Scientist: The target is an SHSP domain-containing protein from Candidatus Schekmanbacteria.

Target sequence: MDIYDKKPEEGIMDFEEFFDRFHNFVRHSRFSLEAVWRPSIDIVESDEEVIIFAELAGVNKSEVEITYKDGILRLRGNRKQPYAQNKKKFTQLEIEHGRFERLIKIEEKINAEEISVNLEEGILKIRLPFKERRKIIKVEIEE

Starting nanobody, numbered sequentially: QVQLQESGGGLVQPGGSLRLSCAASGTNFSDRAIGWYRQAPGKERELVASIFESDTKLYAESVEGRFTISRDNVKNTLYLQMNSLKPEDTAMYYCRDKRTNSWGQGTQVTVSS

Folding the sequences together gives this model.
Amino acid sequence: MDIYDKKPEEGIMDFEEFFDRFHNFVRHSRFSLEAVWRPSIDIVESDEEVIIFAELAGVNKSEVEITYKDGILRLRGNRKQPYAQNKKKFTQLEIEHGRFERLIKIEEKINAEEISVNLEEGILKIRLPFKERRKIIKVEIEE
Amino acid sequence: QVQLQESGGGLVQPGGSLRLSCAASGTNFSDRAIGWYRQAPGKERELVASIFESDTKLYAESVEGRFTISRDNVKNTLYLQMNSLKPEDTAMYYCRDKRTNSWGQGTQVTVSS
């Protein structure tokens, strides 16, 4: 198969054109609004809870804030640059810094009183227990 | 057994500020998930803010940006700084240790002109 068997815009040109459009889109608007980066996230569900993992290497634990209301969890914080202000020149800059945010929608009802959060070795772990199971079992929780 | 005592409530005008304190006795507070909860008359108790063992913080959306949870590990005390108070913040505020499910007796916050 030869690249020129198809119109350039339908094959290779499509990829190049897509890349240029995506690159320009990212550069022009959405990241400039608040200089926000978005941590990578895994979401795992079981019968009893949702667990969210977020990659937050280098983030100070005290600067992580989580807000939860009616099925929407907001993860916010800040990652500071690790280098001194009077640096020479920067040769390569790829690590994202500054304020970050993720919005995560959770369809199941969550027992917000029992949410737990842990940040270790740069991985944030948020456990969100479902509300329904907690109510069924509460009769035996008197201590 | 952990024993918790809240203080710092009171009457304040809308837009005002209060700082609630929760003193703990019976164990070291610093490695615990501890939180603030509130209950207005006729409503269910709701989470206001929690600080976890890792010092990460959780806030209810209704108080985000206005309230700040913190703790002083030396004084074994949990704090809630409440700014820009609204009438909707009127409630009895409780401190809770999640590990032992221990609650304080609460402190009343009333926001009224």
């Amino acid at each position: 198969m030869d690249i020129y068997d198809k119109k350039p815009e339908e094959g290779i040109m499509d990829f190049e054109e897509f890349f240029d459009r995506f690159h320009n889109f990212v550069r022009h608007s959405r990241f400039s609004l608040e200089a926000v980066w978005r941590p990578s996230i895994d979401i795992v569900e079981s019968d009893e809870e949702v667990i969210i993992f977020a990659e937050l290497a280098g983030v100070n634990k005290s600067e992580v804030e989580i807000t939860y209301k009616d099925g929407i969890l907001r993860l916010r914080g800040n990652r500071k640059q690790p280098y001194a202000q009077n640096k020479k020149k920067f040769t390569q800059l790829e690590i994202e810094h500054g304020r970050f945010e993720r919005l995560i929608k959770i369809e199941e009802k969550i027992n917000a009183e029992e949410i737990s959060v842990n940040l270790e070795e740069g991985i944030l772990k948020i456990r969100l227990p479902f509300k329904e199971r907690r109510k069924i079992i509460k009769v035996e929780i008197e201590e | 057994q952990v024993q918790l005592q809240e203080s710092g409530g009171g009457l304040v005008q809308p837009g005002g500020s209060l700082r609630l304190s929760c003193a703990a006795s019976g164990t070291n507070f610093s490695d615990r998930a501890i939180g603030w909860y509130r209950q207005a008359p006729g409503k269910e108790r709701e989470l206001v803010a929690s600080i976890f063992e890792s010092d990460t913080k959780l806030y209810a959306e209704s108080v985000e940006g206005r309230f700040t949870i913190s703790r002083d590990n030396v004084k074994n005390t949990l704090y809630l700084q409440m700014n820009s108070l609204k009438p909707e913040d009127t409630a009895m505020y409780y401190c809770r240790d999640k590990r032992t499910n221990s609650w304080g007796q609460g402190t009343q916050v009333t926001v009224s002109s």

Colleague: Every structure and binding outcome here is predicted from modeled complexes, not measured.

Scientist: The first step pairs Y59N with K98P. The binder's Y59, in CDR2, touches target E65 and forms backbone hydrogen bonds with I66 and Y68. Its K98, in CDR3, bonds to the backbone of target E113 and I115. Would the pair be a predicted gain or loss for binding?

Colleague: A loss, and the complex cannot be modeled reliably. Asparagine offers less surface than tyrosine, and proline has no hydrogen bond to donate, so either could be responsible.

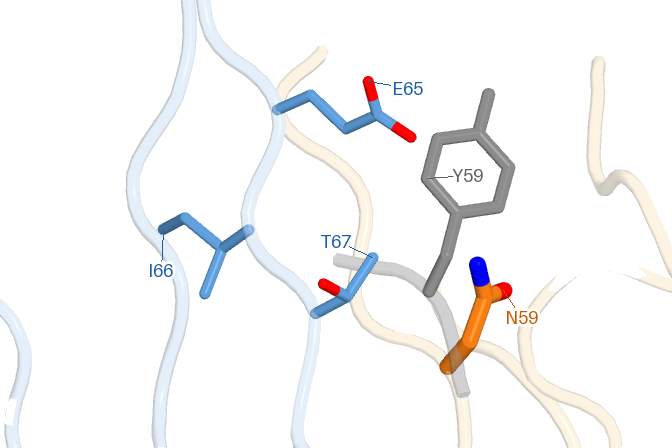
Y59N near target E65, I66 and T67, with the old side chain gray, the new one orange and target residues blue. The close-ups each come from a single predicted structure, whose polar contacts are dashed; a bond that most other predictions lack is treated as absent in the text.

Scientist: What's the predicted outcome of L58I? This CDR2 leucine rests against target I66, T67 and I115.

Colleague: A reduction, with no dependable pose. Isoleucine is just as hydrophobic but branches closer to the backbone, so shape probably matters here.

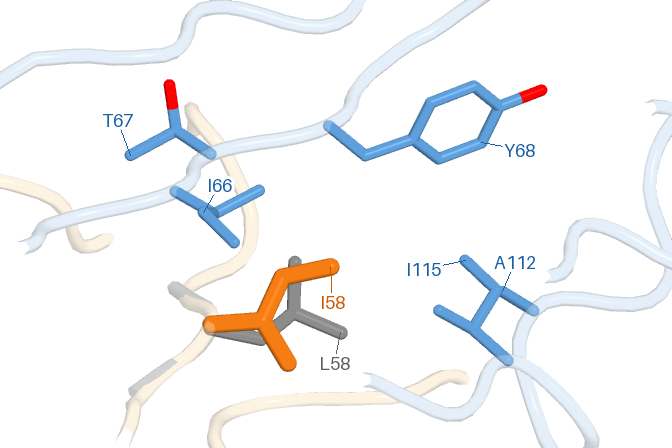
L58I with target I66, T67, Y68, A112 and I115.

Scientist: Tighter or looser predicted binding after K98L, replacing the lysine that bonds to target E113 and I115?

Colleague: Looser, and the binder's placement is uncertain. Leucine's side chain cannot hydrogen-bond, which may leave backbone groups in that target loop without a partner.

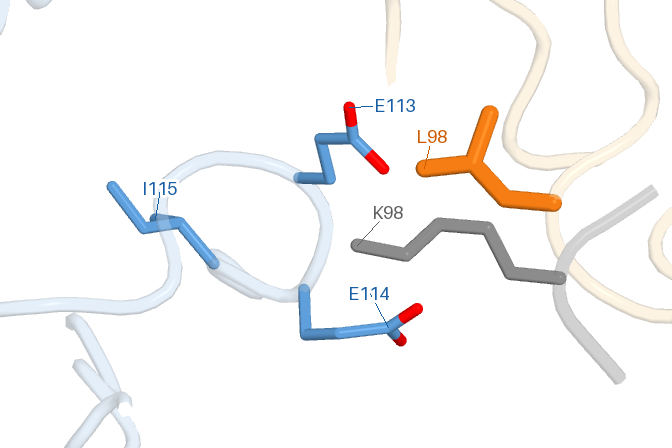
K98L beside target E113, E114 and I115.

Scientist: K98Q replaces the same lysine. Tag its prediction as better, worse or a tie.

Colleague: Better, so it becomes the working design. Glutamine keeps the bond to target I115 but drops the one to E113. Elsewhere, binder E44 gains a salt bridge with target K131, and binder L47 meets target A112. A neutral hydrogen-bond donor may let the binder settle more comfortably.

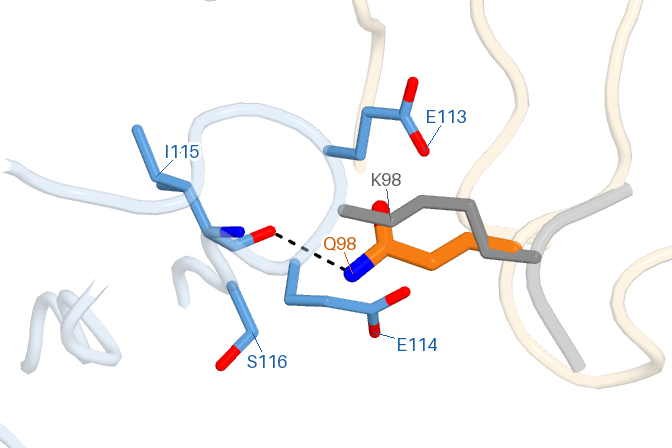
K98Q beside target E113, E114, I115 and S116.

Scientist: Next come T56V and L58H, both in CDR2. The threonine touches target V64 and V117, and the leucine touches I66, T67 and I115. Is this variant predicted to be a weaker or stronger partner?

Colleague: Much weaker, it appears, with no trustworthy pose. I suspect the polar histidine between the target's isoleucines, but the mutations aren't separated.

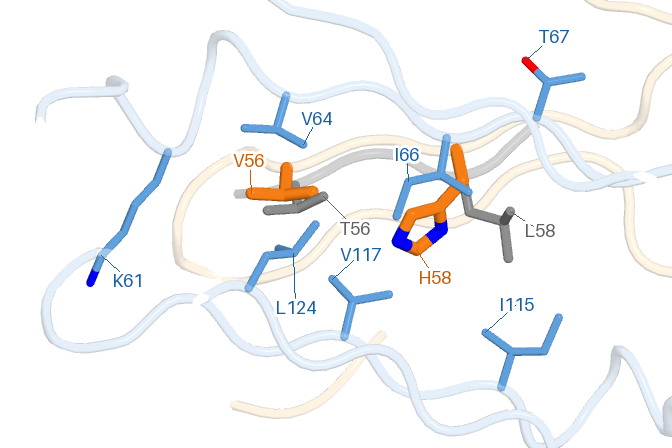
L58H and T56V, overlaid on the earlier design's pose, with target K61, V64, I66, T67, I115, V117 and L124.

Scientist: Is predicted binding improved by K57V? The backbone of this CDR2 lysine hydrogen-bonds with that of target V64 and I66.

Colleague: It appears not; binding worsens. Only the I66 pairing survives. Valine usually suits strands, but here the side chain seems to affect how the backbone lines up.

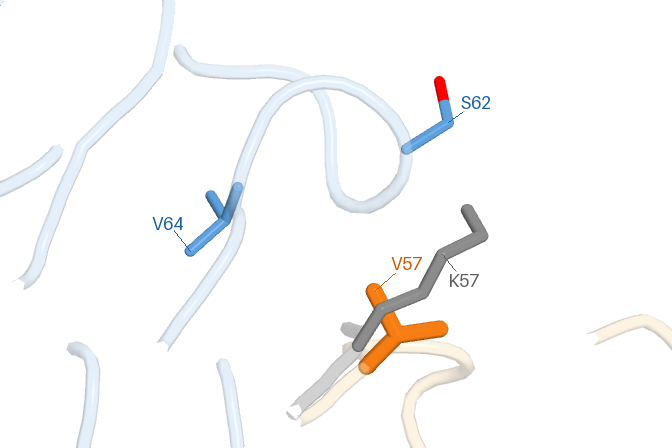
K57V near target S62 and V64.

Scientist: Would S54G be a predicted gain or loss? In the working design, this CDR2 serine leans on target K61.

Colleague: A large gain, and it carries forward. Glycine forms a backbone hydrogen bond with target S62. Binder E53 gains a salt bridge to target K61, and binder T56 bonds to that lysine's backbone, although binder L58 and E64 give up interactions with target T67. Glycine's small size and flexibility probably let the loop nestle against the target's short helix.

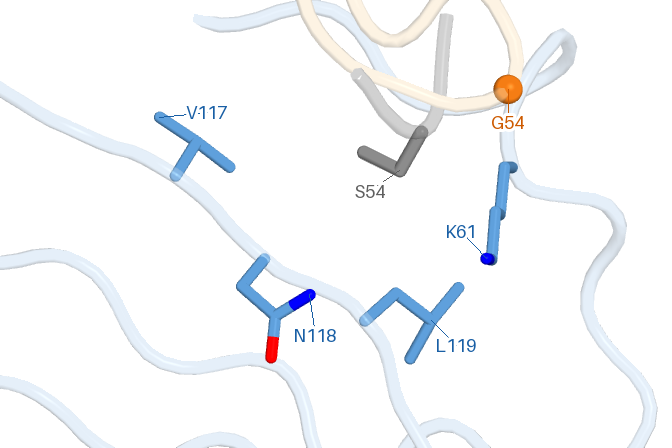
S54G with target K61, V117, N118 and L119.

Scientist: What's the predicted outcome of L58M? The binder's leucine now touches target I66 and I115.

Colleague: No meaningful shift, so leucine stays. Methionine reaches the same isoleucines. Like leucine, it is hydrophobic and unbranched at its first side-chain carbon, which may be what this spot needs.

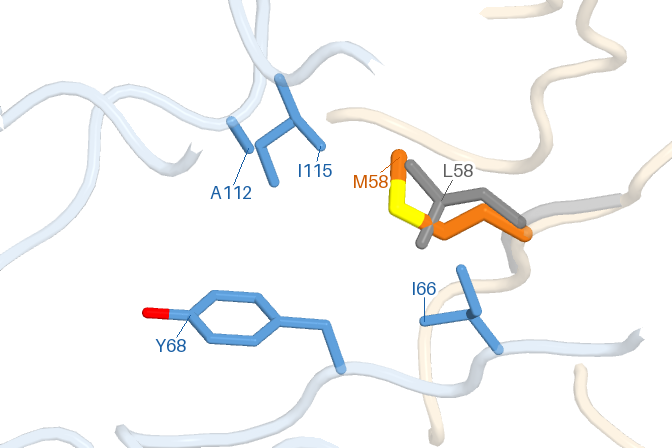
L58M with target I66, Y68, A112 and I115.

Scientist: Tighter or looser in the model after G54D with Q98K? The glycine bonds to the backbone of target S62, and the glutamine to that of I115.

Colleague: Much looser, with no reliable pose. Both undo earlier gains: lysine returns at 98, and aspartate puts bulk and charge where the loop may have little room. Their shares are unknown.

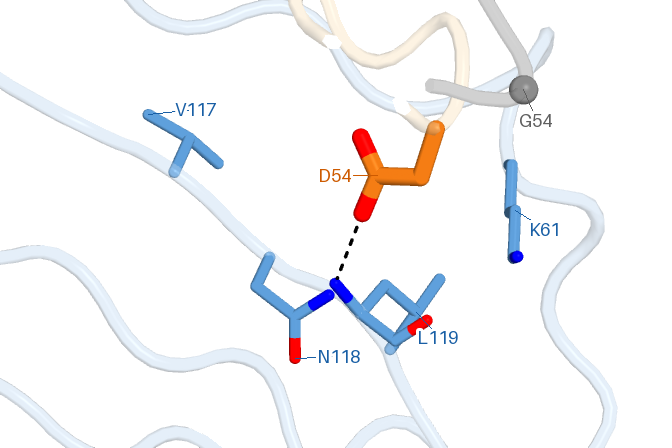
G54D with target K61, V117, N118 and L119.

Scientist: Tag the prediction for F52S as better, worse or a tie. This CDR2 ring lies across target I115, S116 and V117.

Colleague: Far worse, and the model finds no convincing placement. Serine is small and polar, so it probably leaves that largely hydrophobic stretch uncovered.

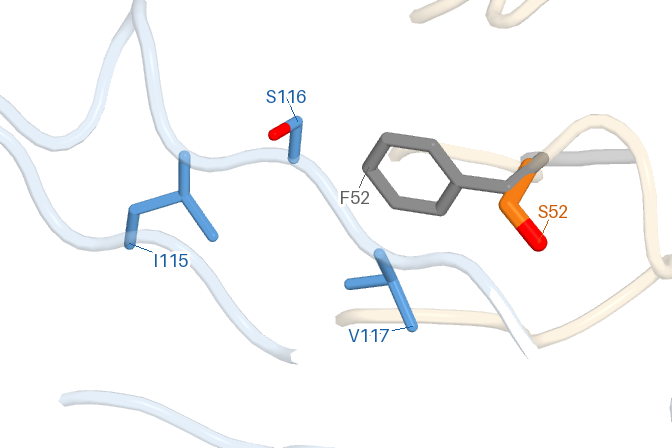
F52S, overlaid on the earlier design's pose, with target I115, S116 and V117.

Scientist: Binder D55, next to the glycine, touches target S62. Is D55T predicted to make a weaker or stronger partner?

Colleague: Much weaker, it appears, and the pose is unresolved. That modest contact doesn't explain it. Aspartate often stabilizes tight turns, and branched threonine may resist the required shape.

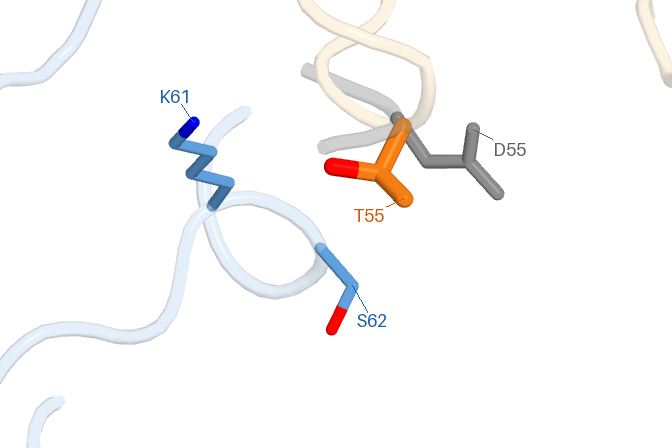
D55T near target K61 and S62.

Scientist: Is predicted binding improved by S30R with T56I? Binder S30, in CDR1, has no consistent target contact. Binder T56 touches target V64 and V117 and bonds to the backbone of K61.

Colleague: It appears so, and both join the working design. Isoleucine gives up the hydrogen bond but lies against target K61, V64, V117 and N118, while the arginine makes no lasting contact. Fuller coverage of the valines is the likely explanation, though neither mutation is tested alone.

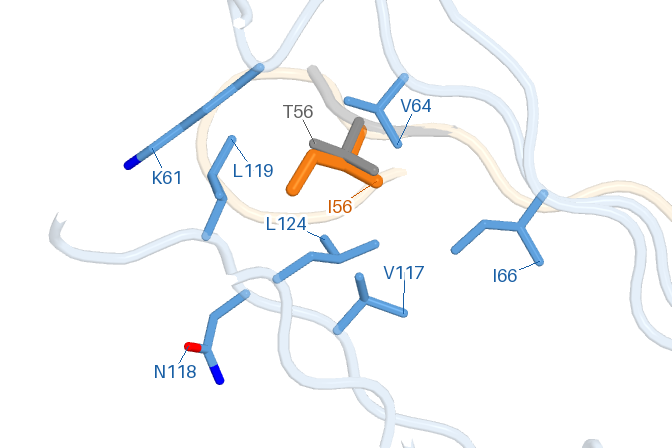
T56I with target K61, V64, I66, V117, N118, L119 and L124.

Scientist: Would L58P, at the leucine touching target I66 and I115, be a predicted gain or loss?

Colleague: A large loss, without a credible pose. Proline has less reach and probably distorts the segment where binder K57 and Y59 pair with the target's strand.

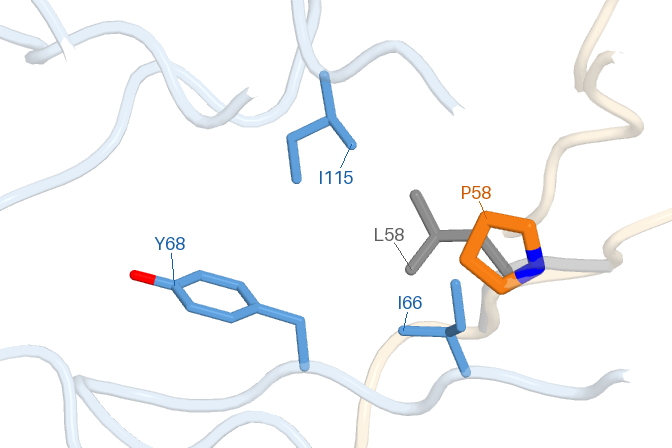
L58P, overlaid on the earlier design's pose, with target I66, Y68 and I115.

Scientist: What's the predicted outcome of L58N with Q98Y? That changes the same leucine, plus the glutamine bonded to target I115.

Colleague: A steep reduction, and the binding arrangement is unclear. Asparagine brings polarity to a hydrophobic spot, and tyrosine may be too bulky to stand in for glutamine. Either or both could be at fault.

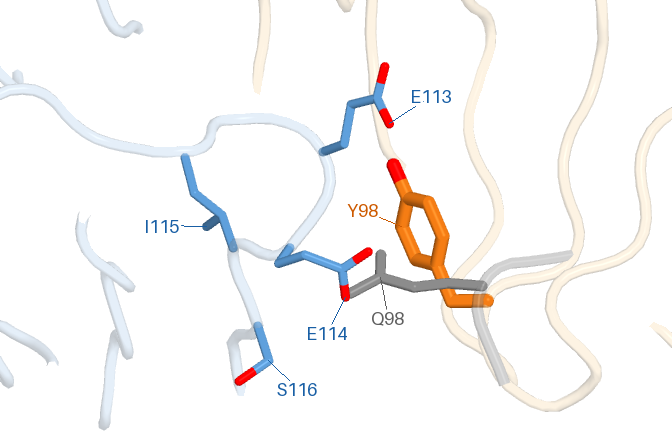
Q98Y, overlaid on the earlier design's pose, with target E113, E114, I115 and S116.

Scientist: Tighter or looser predicted binding after F52L with E53A? The ring covers target I115, S116 and V117. The glutamate forms a salt bridge with target K61 but also sits near the like-charged E120.

Colleague: Much looser. Leucine keeps target I115 and V117 but misses S116, and alanine touches V117 with no salt bridge. Binder I56 trades target N118 for I66, binder G54 loses its bond to target S62, and binder R45 loses a salt bridge with target E113. The loop seems to shift, outweighing any relief from repulsion, but I can't single out either mutation.

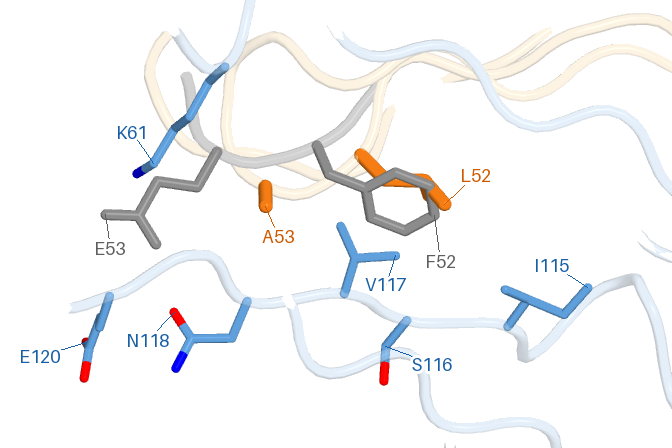
F52L and E53A with target K61, I115, S116, V117, N118 and E120.

Scientist: Binder K57 now bonds to the backbone of target S62, besides pairing with V64 and I66. Tag the prediction for K57G as better, worse or a tie.

Colleague: Far worse. Only the I66 pairing remains, and binder D55 also leaves target S62. Glycine removes the side chain's anchor and probably makes this segment too flexible.

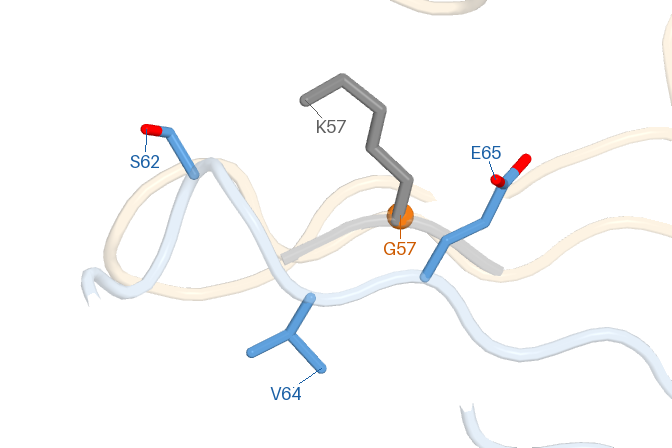
K57G near target S62, V64 and E65.

Scientist: Is the variant with I56L and Q98E a weaker or stronger predicted partner? The isoleucine touches target K61, V64, V117 and N118, and the glutamine bonds to I115.

Colleague: Much weaker, it appears, with no well-defined pose. Glutamate lacks glutamine's donor group and brings negative charge near target E113 and E114. Leucine might also fit less well, so the cause stays open.

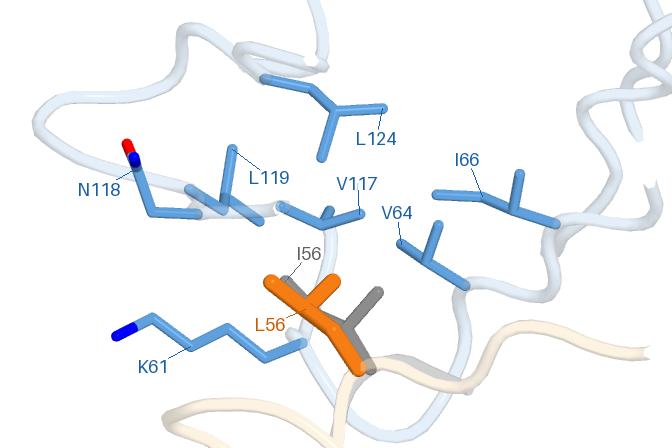
I56L with target K61, V64, I66, V117, N118, L119 and L124.

Scientist: Is predicted binding improved by K57Y, at the lysine bonded to target S62, V64 and I66?

Colleague: It appears not; binding worsens sharply. Tyrosine keeps both backbone pairings and touches target E65, and binder E44 gains a salt bridge with target K131, but the bond to S62 is gone. More contacts evidently needn't help. All three replacements remove lysine's long, positively charged side chain, which may suit the neighborhood of target S62 and E65.

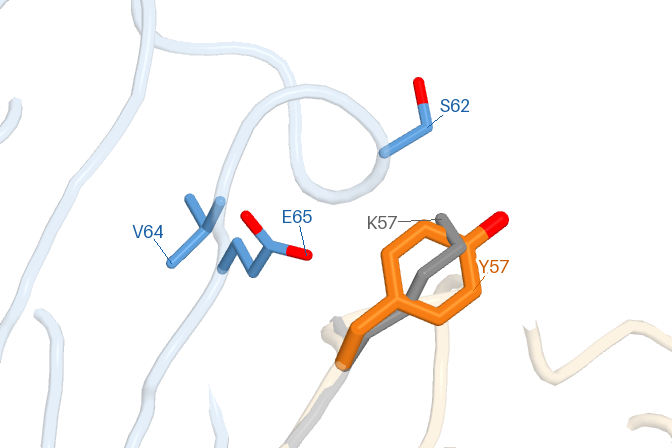
K57Y near target S62, V64 and E65.

Scientist: Which design comes out best overall?

Colleague: The one carrying S30R, S54G, T56I and K98Q. It is predicted to bind far better than the start, and its interface is modeled with confidence.

Final sequence: QVQLQESGGGLVQPGGSLRLSCAASGTNFRDRAIGWYRQAPGKERELVASIFEGDIKLYAESVEGRFTISRDNVKNTLYLQMNSLKPEDTAMYYCRDQRTNSWGQGTQVTVSS

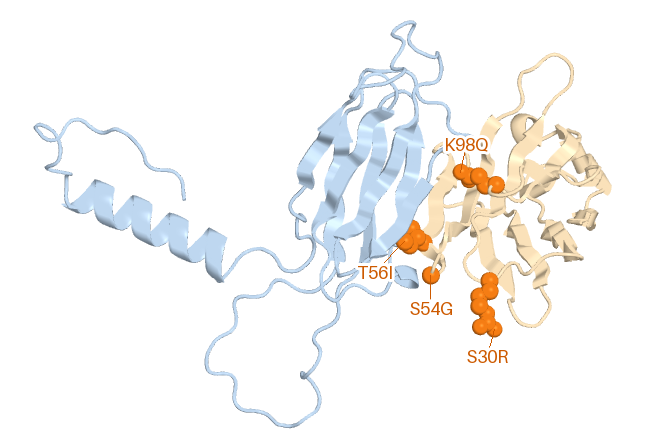
The whole final complex, with the target pale blue, the binder pale orange and side chains that differ from the start as orange spheres.

Scientist: So what does this target want from a binder?

Colleague: The predictions favor a CDR2 that pairs backbone to backbone with the target's strand from V64 to Y68, through binder K57 and Y59, with lysine preferred at 57. Alongside, they favor hydrophobic cover for target V64, I66, I115 and V117: phenylalanine at binder position 52, leucine or methionine at 58, and probably isoleucine at 56. Near target K61 and S62, they favor glycine at binder position 54 and aspartate at 55, with the neighboring E53 supplying a salt bridge.

At binder position 98, glutamine does best, bonding to the backbone of target I115. Salt bridges from binder R45, R96 and E64 to target E113, E114 and R76, respectively, flank this core, though no step tests them directly.

The models argue against serine at binder position 52, threonine at 55, valine, glycine or tyrosine at 57, isoleucine or proline at 58, and leucine at 98. Polar residues at 58 and negative charge at 98 also look risky, but that evidence comes only from paired mutations.